The starting design was a helical minibinder of 77 residues that could not be placed with confidence on its target, the Mll9516 protein from Mesorhizobium. All structures and binding effects described here came from computation, not measurement.

Target sequence: MTMLFLAFSMGPDRYLIDVHQIEEVLPYIDVKVLPGAPTGVLGLVSYNGIPIPLIDVTLLALGRPSERLLSTRIVVTRYPAHDGEQRLLGLIAERVTDTLERDPAEFAPFGLEPGTPPYLGPVASDGSEIIQWVKVEALLSEEIRTALLRQAAMGDQ

Starting binder sequence: MSKPEQARERIRRRIEANGAPRKMMIIFLTKLEKIADEFEGTDDELVEKGENMAERFLERFLAGEMDMEALFEFLKQ

The predicted pose of the binder on its target:
Amino acid sequence: MTMLFLAFSMGPDRYLIDVHQIEEVLPYIDVKVLPGAPTGVLGLVSYNGIPIPLIDVTLLALGRPSERLLSTRIVVTRYPAHDGEQRLLGLIAERVTDTLERDPAEFAPFGLEPGTPPYLGPVASDGSEIIQWVKVEALLSEEIRTALLRQAAMGDQ
Amino acid sequence: MSKPEQARERIRRRIEANGAPRKMMIIFLTKLEKIADEFEGTDDELVEKGENMAERFLERFLAGEMDMEALFEFLKQ
């Protein structure tokens, strides 16, 4: 049993998002910056006329903004919210250039130590490099989610 | 948007309008981004390459000849 993943980079390392969680892949445009946002949070992006929250995963993980390359994309993902509804989250990611199929059983647990970012999931090998699953739902802390939802509600009302 | 990004959006809309499944669209369009990232020609040449790939993909898709295995084989070319 294999799953399909979309691969991207944060710095020199490759990361994976389950394609089942992906709604669409967009160019990096039309971002509304959220003033005073926590590190990693950029603001909002319009998707089909609807503002959705936007996280720059390179900024979140490494402290630097994503570069504006052609392969830098906004990956629109779906995640289950606390109320059971599916919600959309935009992720800015560099070098969105590959898809690959992998059996989930090939992945090993990662990040059991305190201080490991909660969005980093299991790891596997892809040739000579390590690839790592990203847990989209863990990219939003409660503080980040609250800040983004407040901005979206006020900006669109 | 740049000319290559405008072409990508036109290609996306064409493939979606013809009923391609979302997973298939993600795989195809991601290959276009890889090609763009590695491309050493002009924007016009890149656009032409992408449009030609989209036309060939749609021809096979509409003929009922494009399942997931066929898609991965198509993209190796």

## Round 1: I27L

The starting design served as the current lead. The replacement I27L altered binder Ile27, in helix 2, whose contacts were unknown. With this change, recognition of the target was predicted to deteriorate. The variant also lacked a reliable placement, so contacts could not explain the result.

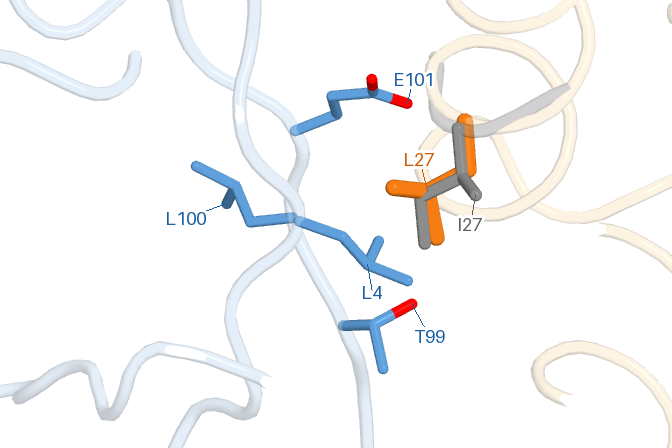
I27L near target Leu4, Thr99, Leu100 and Glu101, with the old binder laid onto the new pose, the old side chain gray, the new one orange and target residues blue. These views use one predicted model apiece and draw its polar contacts as dashes; some don't hold up in repeat predictions, and the text doesn't count them.

## Round 2: R8L and D37Y

These replacements removed charges at binder Arg8 in helix 1 and Asp37 in helix 2, neither with known partners. Predicted affinity decreased relative to the current lead. The binding mode remained uncertain, and both were dropped.

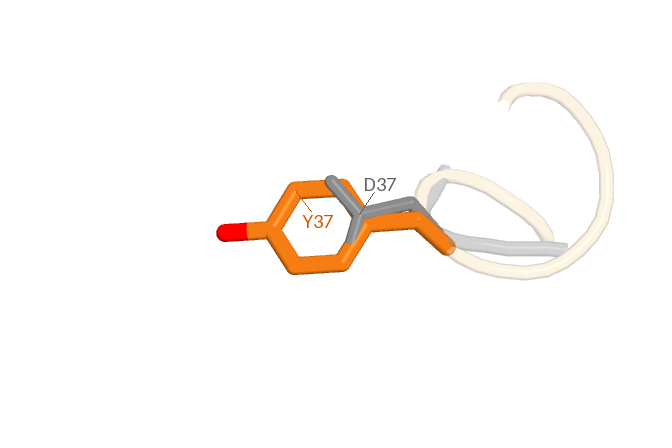
D37Y, with the old binder laid onto the new pose and no target residue close enough to draw.

## Round 3: R12Y

R12Y put an aromatic ring in place of binder Arg12, a helix 1 residue with no established contacts. Next to the current lead, the variant was predicted to bind worse. No dependable interface emerged to suggest why.

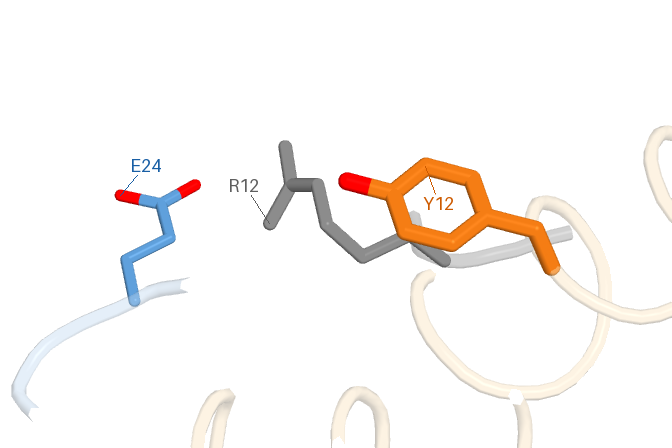
R12Y beside target Glu24.

## Round 4: M1I and A36L

Branched hydrophobic side chains replaced binder Met1, in the terminal loop, and Ala36, in helix 2, whose partners were likewise undefined. With both changes made, modelled recognition deteriorated. The placement was still unresolved, and neither was kept.

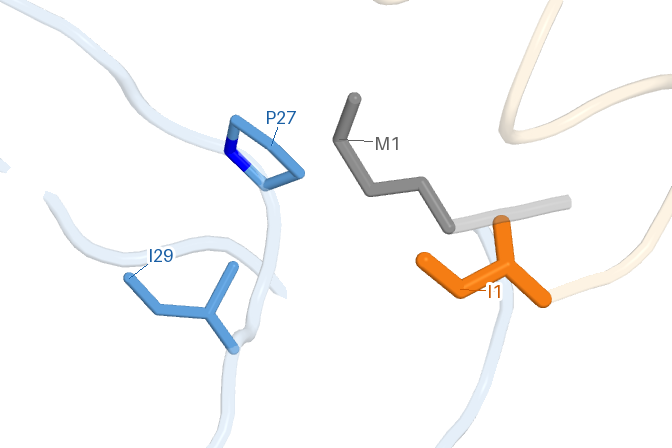
M1I near target Pro27 and Ile29.

## Round 5: E5Y and E33Q

This pair neutralized binder Glu5 in helix 1 and Glu33 in helix 2, again without known contacts. Computed affinity fell below that of the current lead. The uncertain structure offered no explanation.

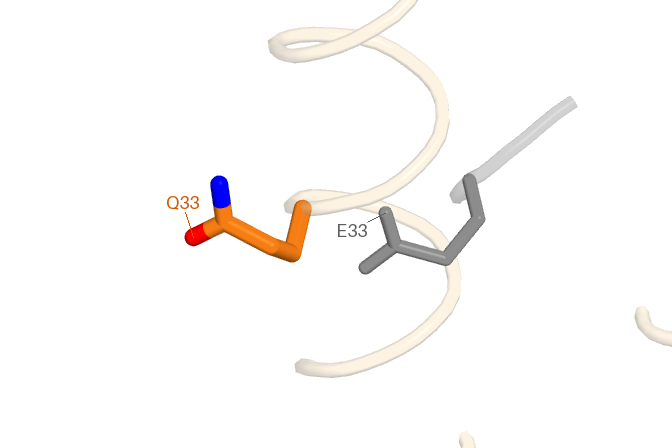
E33Q, with the old binder superimposed on the new pose and no target residue within drawing distance.

## Round 6: M1L and D37H

Binder Met1 became leucine and Asp37 became histidine, with neither old residue reliably located against the target. The variant was predicted to bind worse than the current lead. Its own orientation was doubtful too, and the starting design stayed.

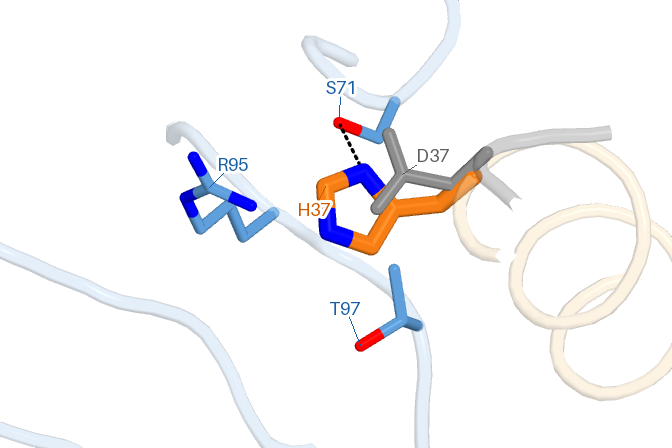
D37H near target Ser71, Arg95 and Thr97.

## Round 7: R8F and I27V

R8F made binder position 8 aromatic, while I27V shortened position 27 by one carbon. Neither old side chain had assignable contacts. With these replacements, predicted recognition improved greatly, and the variant became the current lead.

The binder now had a well-defined position, with Phe8 against target Leu70 and Val27 against target Leu4 and Thr99. The ring may have suited a nonpolar surface better than arginine, and valine may have fitted the target's strands more easily, but their contributions could not be separated.

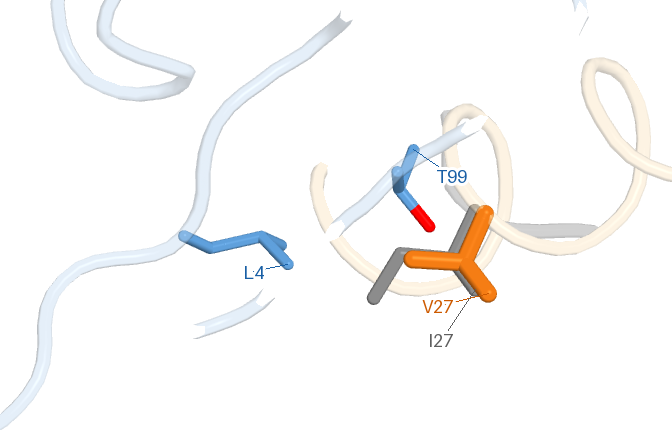
I27V beside target Leu4 and Thr99.

## Round 8: E5V and K34N

E5V replaced binder Glu5, which touched target Leu70. K34N replaced Lys34 in helix 2, which lay against target Thr97 and formed a salt bridge with Asp98. Predicted affinity decreased from that of the current lead.

Binder Val5 met target Pro27, and Asn34 hydrogen bonded to target Asp98 and the Thr97 backbone. Those neutral bonds may not have repaid the lost salt bridge, although E5V could also have been responsible.

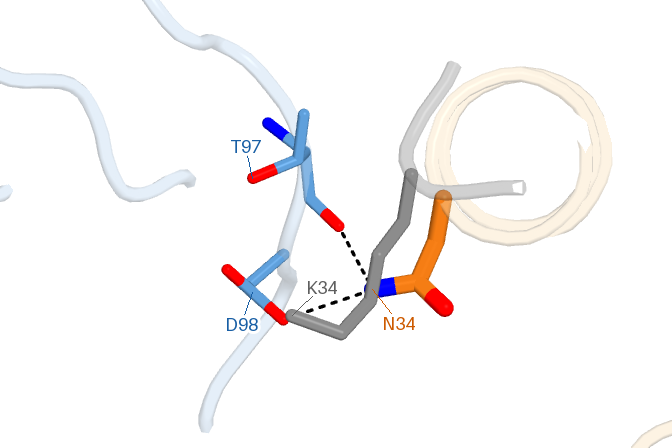
K34N beside target Thr97 and Asp98.

## Round 9: T30I and D37W

Both replacements added hydrophobic bulk to helix 2. Binder Thr30 had rested on target Leu6, Thr97, Asp98 and Thr99. Binder Asp37 had hydrogen bonded to target Ser71, paired with Arg95 and touched Thr97. Next to the current lead, the variant was predicted to bind far worse.

It could no longer be placed reliably. Crowding against the target's strands was a plausible cause, though neither replacement was tested alone.

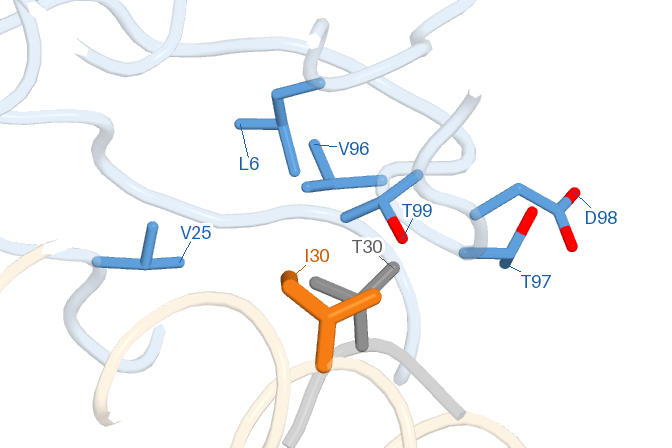
T30I among target Leu6, Val25 and Val96 through Thr99.

## Round 10: I26Y

I26Y changed binder Ile26, which reached from helix 2 to target Val19 and Ile22. With tyrosine there, modelled recognition deteriorated sharply. The defined binding mode disappeared, suggesting that this hydrophobic site could not accommodate a longer, rigid side chain with a polar tip.

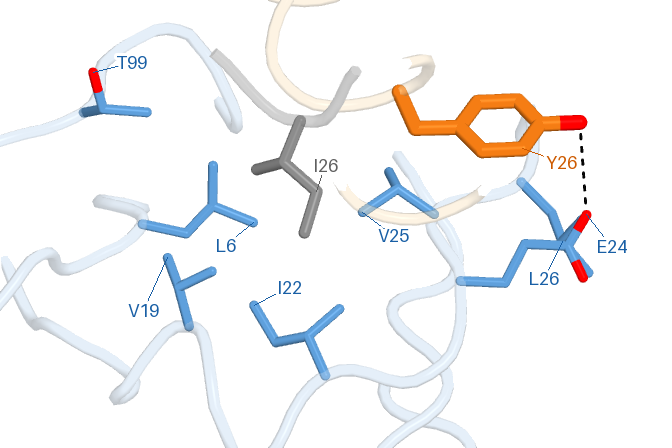
I26Y with surrounding target residues, including Leu6, Val19, Ile22 and Val25.

## Round 11: E16K and E33K

Both replacements reversed a charge. Binder Glu16, in helix 1, had sat near the similarly charged target Glu24, while Glu33 touched target Leu70 and Ser71 and formed a salt bridge with Arg73. Computed affinity decreased relative to the current lead.

Binder Lys16 gained a salt bridge with target Glu24. Lys33 hydrogen bonded to the target's Leu70 backbone but brought positive charge beside Arg73, a repulsion that probably outweighed any gain.

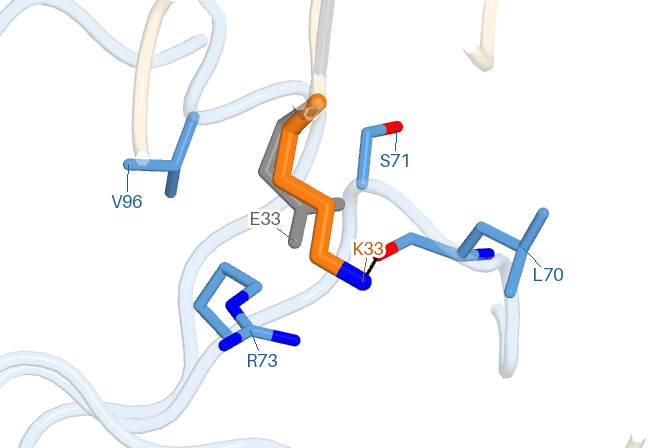
E33K near target Leu70, Ser71, Arg73 and Val96.

## Round 12: K34R

K34R preserved the charge of binder Lys34, the partner of target Thr97 and Asp98. The variant was predicted to bind better than the current lead and took its place.

Binder Arg34 kept the salt bridge to target Asp98 and added a hydrogen bond to Thr97. The guanidinium group's extra hydrogen-bonding capacity apparently compensated for its proximity to target Arg14 and Arg95.

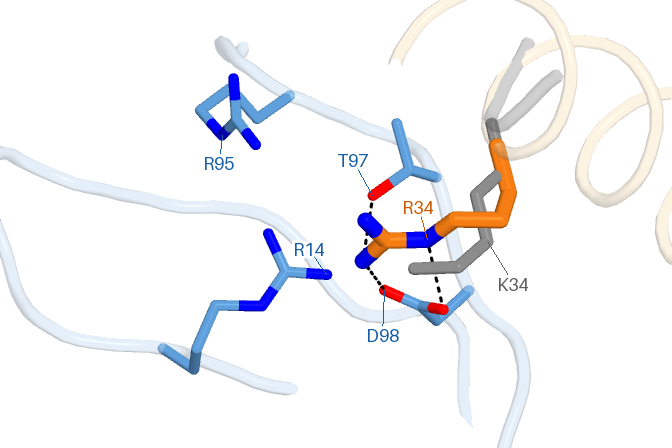
K34R among target Arg14, Arg95, Thr97 and Asp98.

## Round 13: E5D and E33S

These replacements shortened binder Glu5, which touched target Leu70, and Glu33, which touched target Leu70 and Thr97 and paired with Arg73. With both made, predicted recognition improved, and this variant became the current lead.

Binder Asp5 took over the salt bridge to target Arg73 and met Pro27, while Ser33 hydrogen bonded to the same arginine. Binder Met1, Pro4 and Phe8 gained contacts with target Pro27, Leu70 and Val25, respectively, although Phe8 left Leu70 and helix 2 lost some packing against target Leu4 and Leu6. The pair may have allowed helix 1 to settle more favorably.

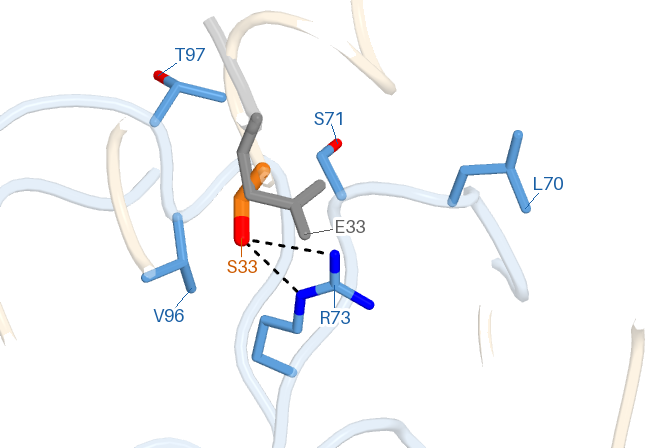
E33S near target Leu70, Ser71, Arg73, Val96 and Thr97.

## Round 14: F8I

F8I removed the ring of binder Phe8, which now covered target Val25, Leu26, Pro27 and Arg73. With the current lead as reference, predicted affinity decreased.

Binder Ile8 only grazed target Pro27 and Arg73, and nearby Met1 and Asp5 lost some packing. Hydrophobicity alone seemed insufficient here without the reach and breadth of the ring.

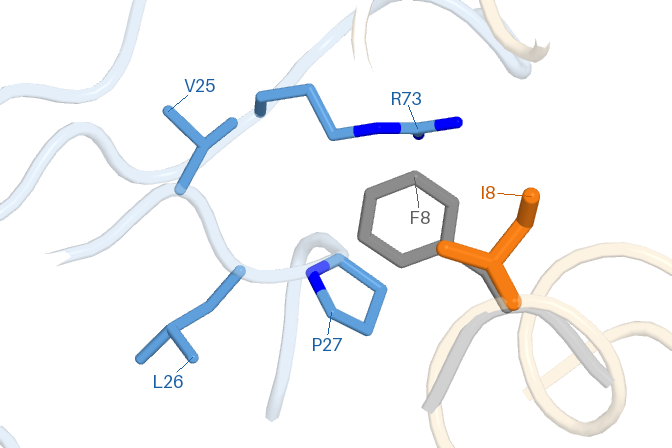
F8I beside target Val25, Leu26, Pro27 and Arg73.

## Round 15: E16D and D37L

E16D shortened binder Glu16 near target Glu24. D37L removed the binder carboxylate that engaged target Ser71 and Arg95 beside Thr97. The variant was predicted to bind about as well as the current lead, which was retained.

Binder Asp16 still faced a like charge, while Leu37 leaned on target Arg95 and Thr97. Nonpolar contact may have substituted for the polar bonds, or those bonds may have contributed little.

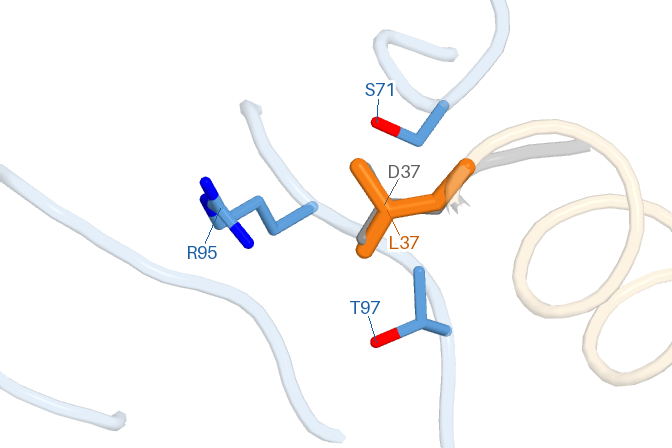
D37L near target Ser71, Arg95 and Thr97.

## Round 16: S33R and F72S

S33R replaced the binder serine bonded to target Arg73, and F72S removed a helix 4 ring that rested on target Glu101. With these changes, modelled recognition deteriorated greatly from that of the current lead.

Binder Arg33 bonded to the target's Leu70 backbone but pressed its charge against Arg73. Ser72 made no lasting contact, and binder Phe8 lost target Val25 and Leu26. Repulsion, lost packing or both could have explained the decline.

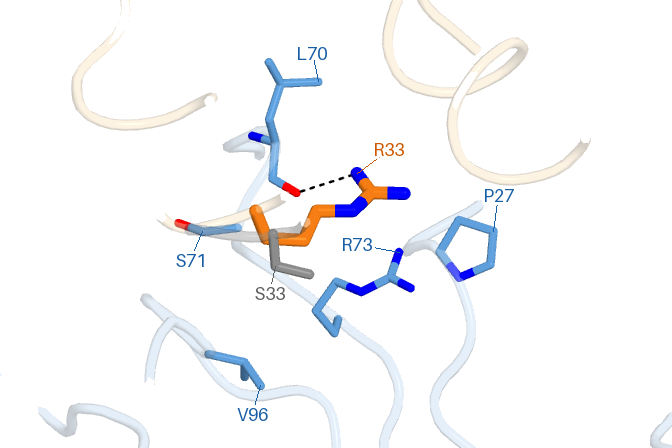
S33R among target Pro27, Leu70, Ser71, Arg73 and Val96.

## Round 17: D37N

D37N neutralized binder Asp37, which contacted target Ser71 and Thr97 and formed a salt bridge with Arg95. Predicted affinity was roughly maintained, and the current lead stayed.

Binder Asn37 kept the packing and the hydrogen bond to target Ser71 but lost the salt bridge. As with leucine, the result suggested that charge here was dispensable.

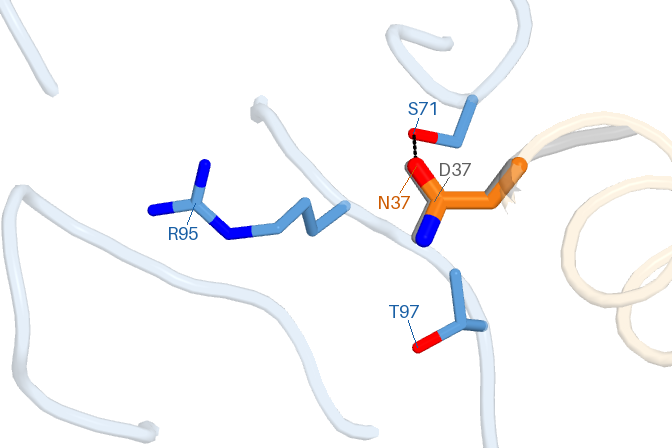
D37N beside target Ser71, Arg95 and Thr97.

## What the predictions favored

The best design came from round 13 and carried E5D, R8F, I27V, E33S and K34R. It had a confidently modelled interface and was predicted to bind far better than the start.

Final binder sequence: MSKPDQAFERIRRRIEANGAPRKMMIVFLTKLSRIADEFEGTDDELVEKGENMAERFLERFLAGEMDMEALFEFLKQ

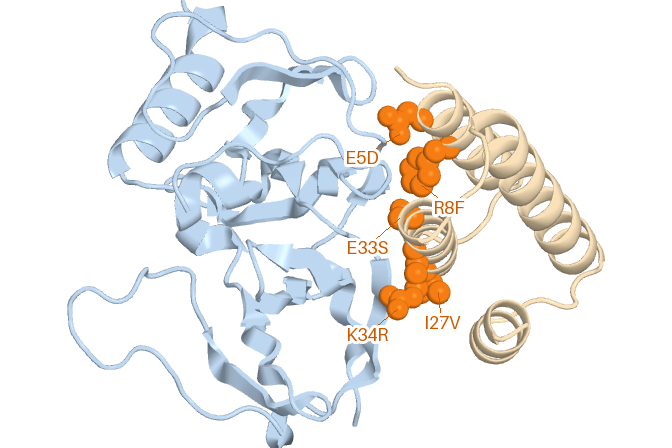
The final complex, with the target pale blue, the binder pale orange and side chains that differ from the start shown as orange spheres.

Binder helices 1 and 2 carried most of the interface. The predictions favored an aromatic ring at binder position 8, over target Val25 through Pro27, and an aliphatic side chain at 26, against target Val19 and Ile22. Compact Val27 and Thr30 lay along the target's Thr97 to Thr99 strand, with binder Phe72 beside target Glu101, although support for these choices came mainly from paired replacements.

Among polar contacts, the predictions favored binder Asp5 together with Ser33 around target Arg73, and arginine at 34 opposite target Asp98. Position 37 tolerated aspartate, asparagine or, alongside E16D, leucine. The changes to avoid, on these predictions, were losing the ring at 8, placing tyrosine at 26, enlarging 30 and 37 together and, probably, putting positive charge at 33 beside target Arg73.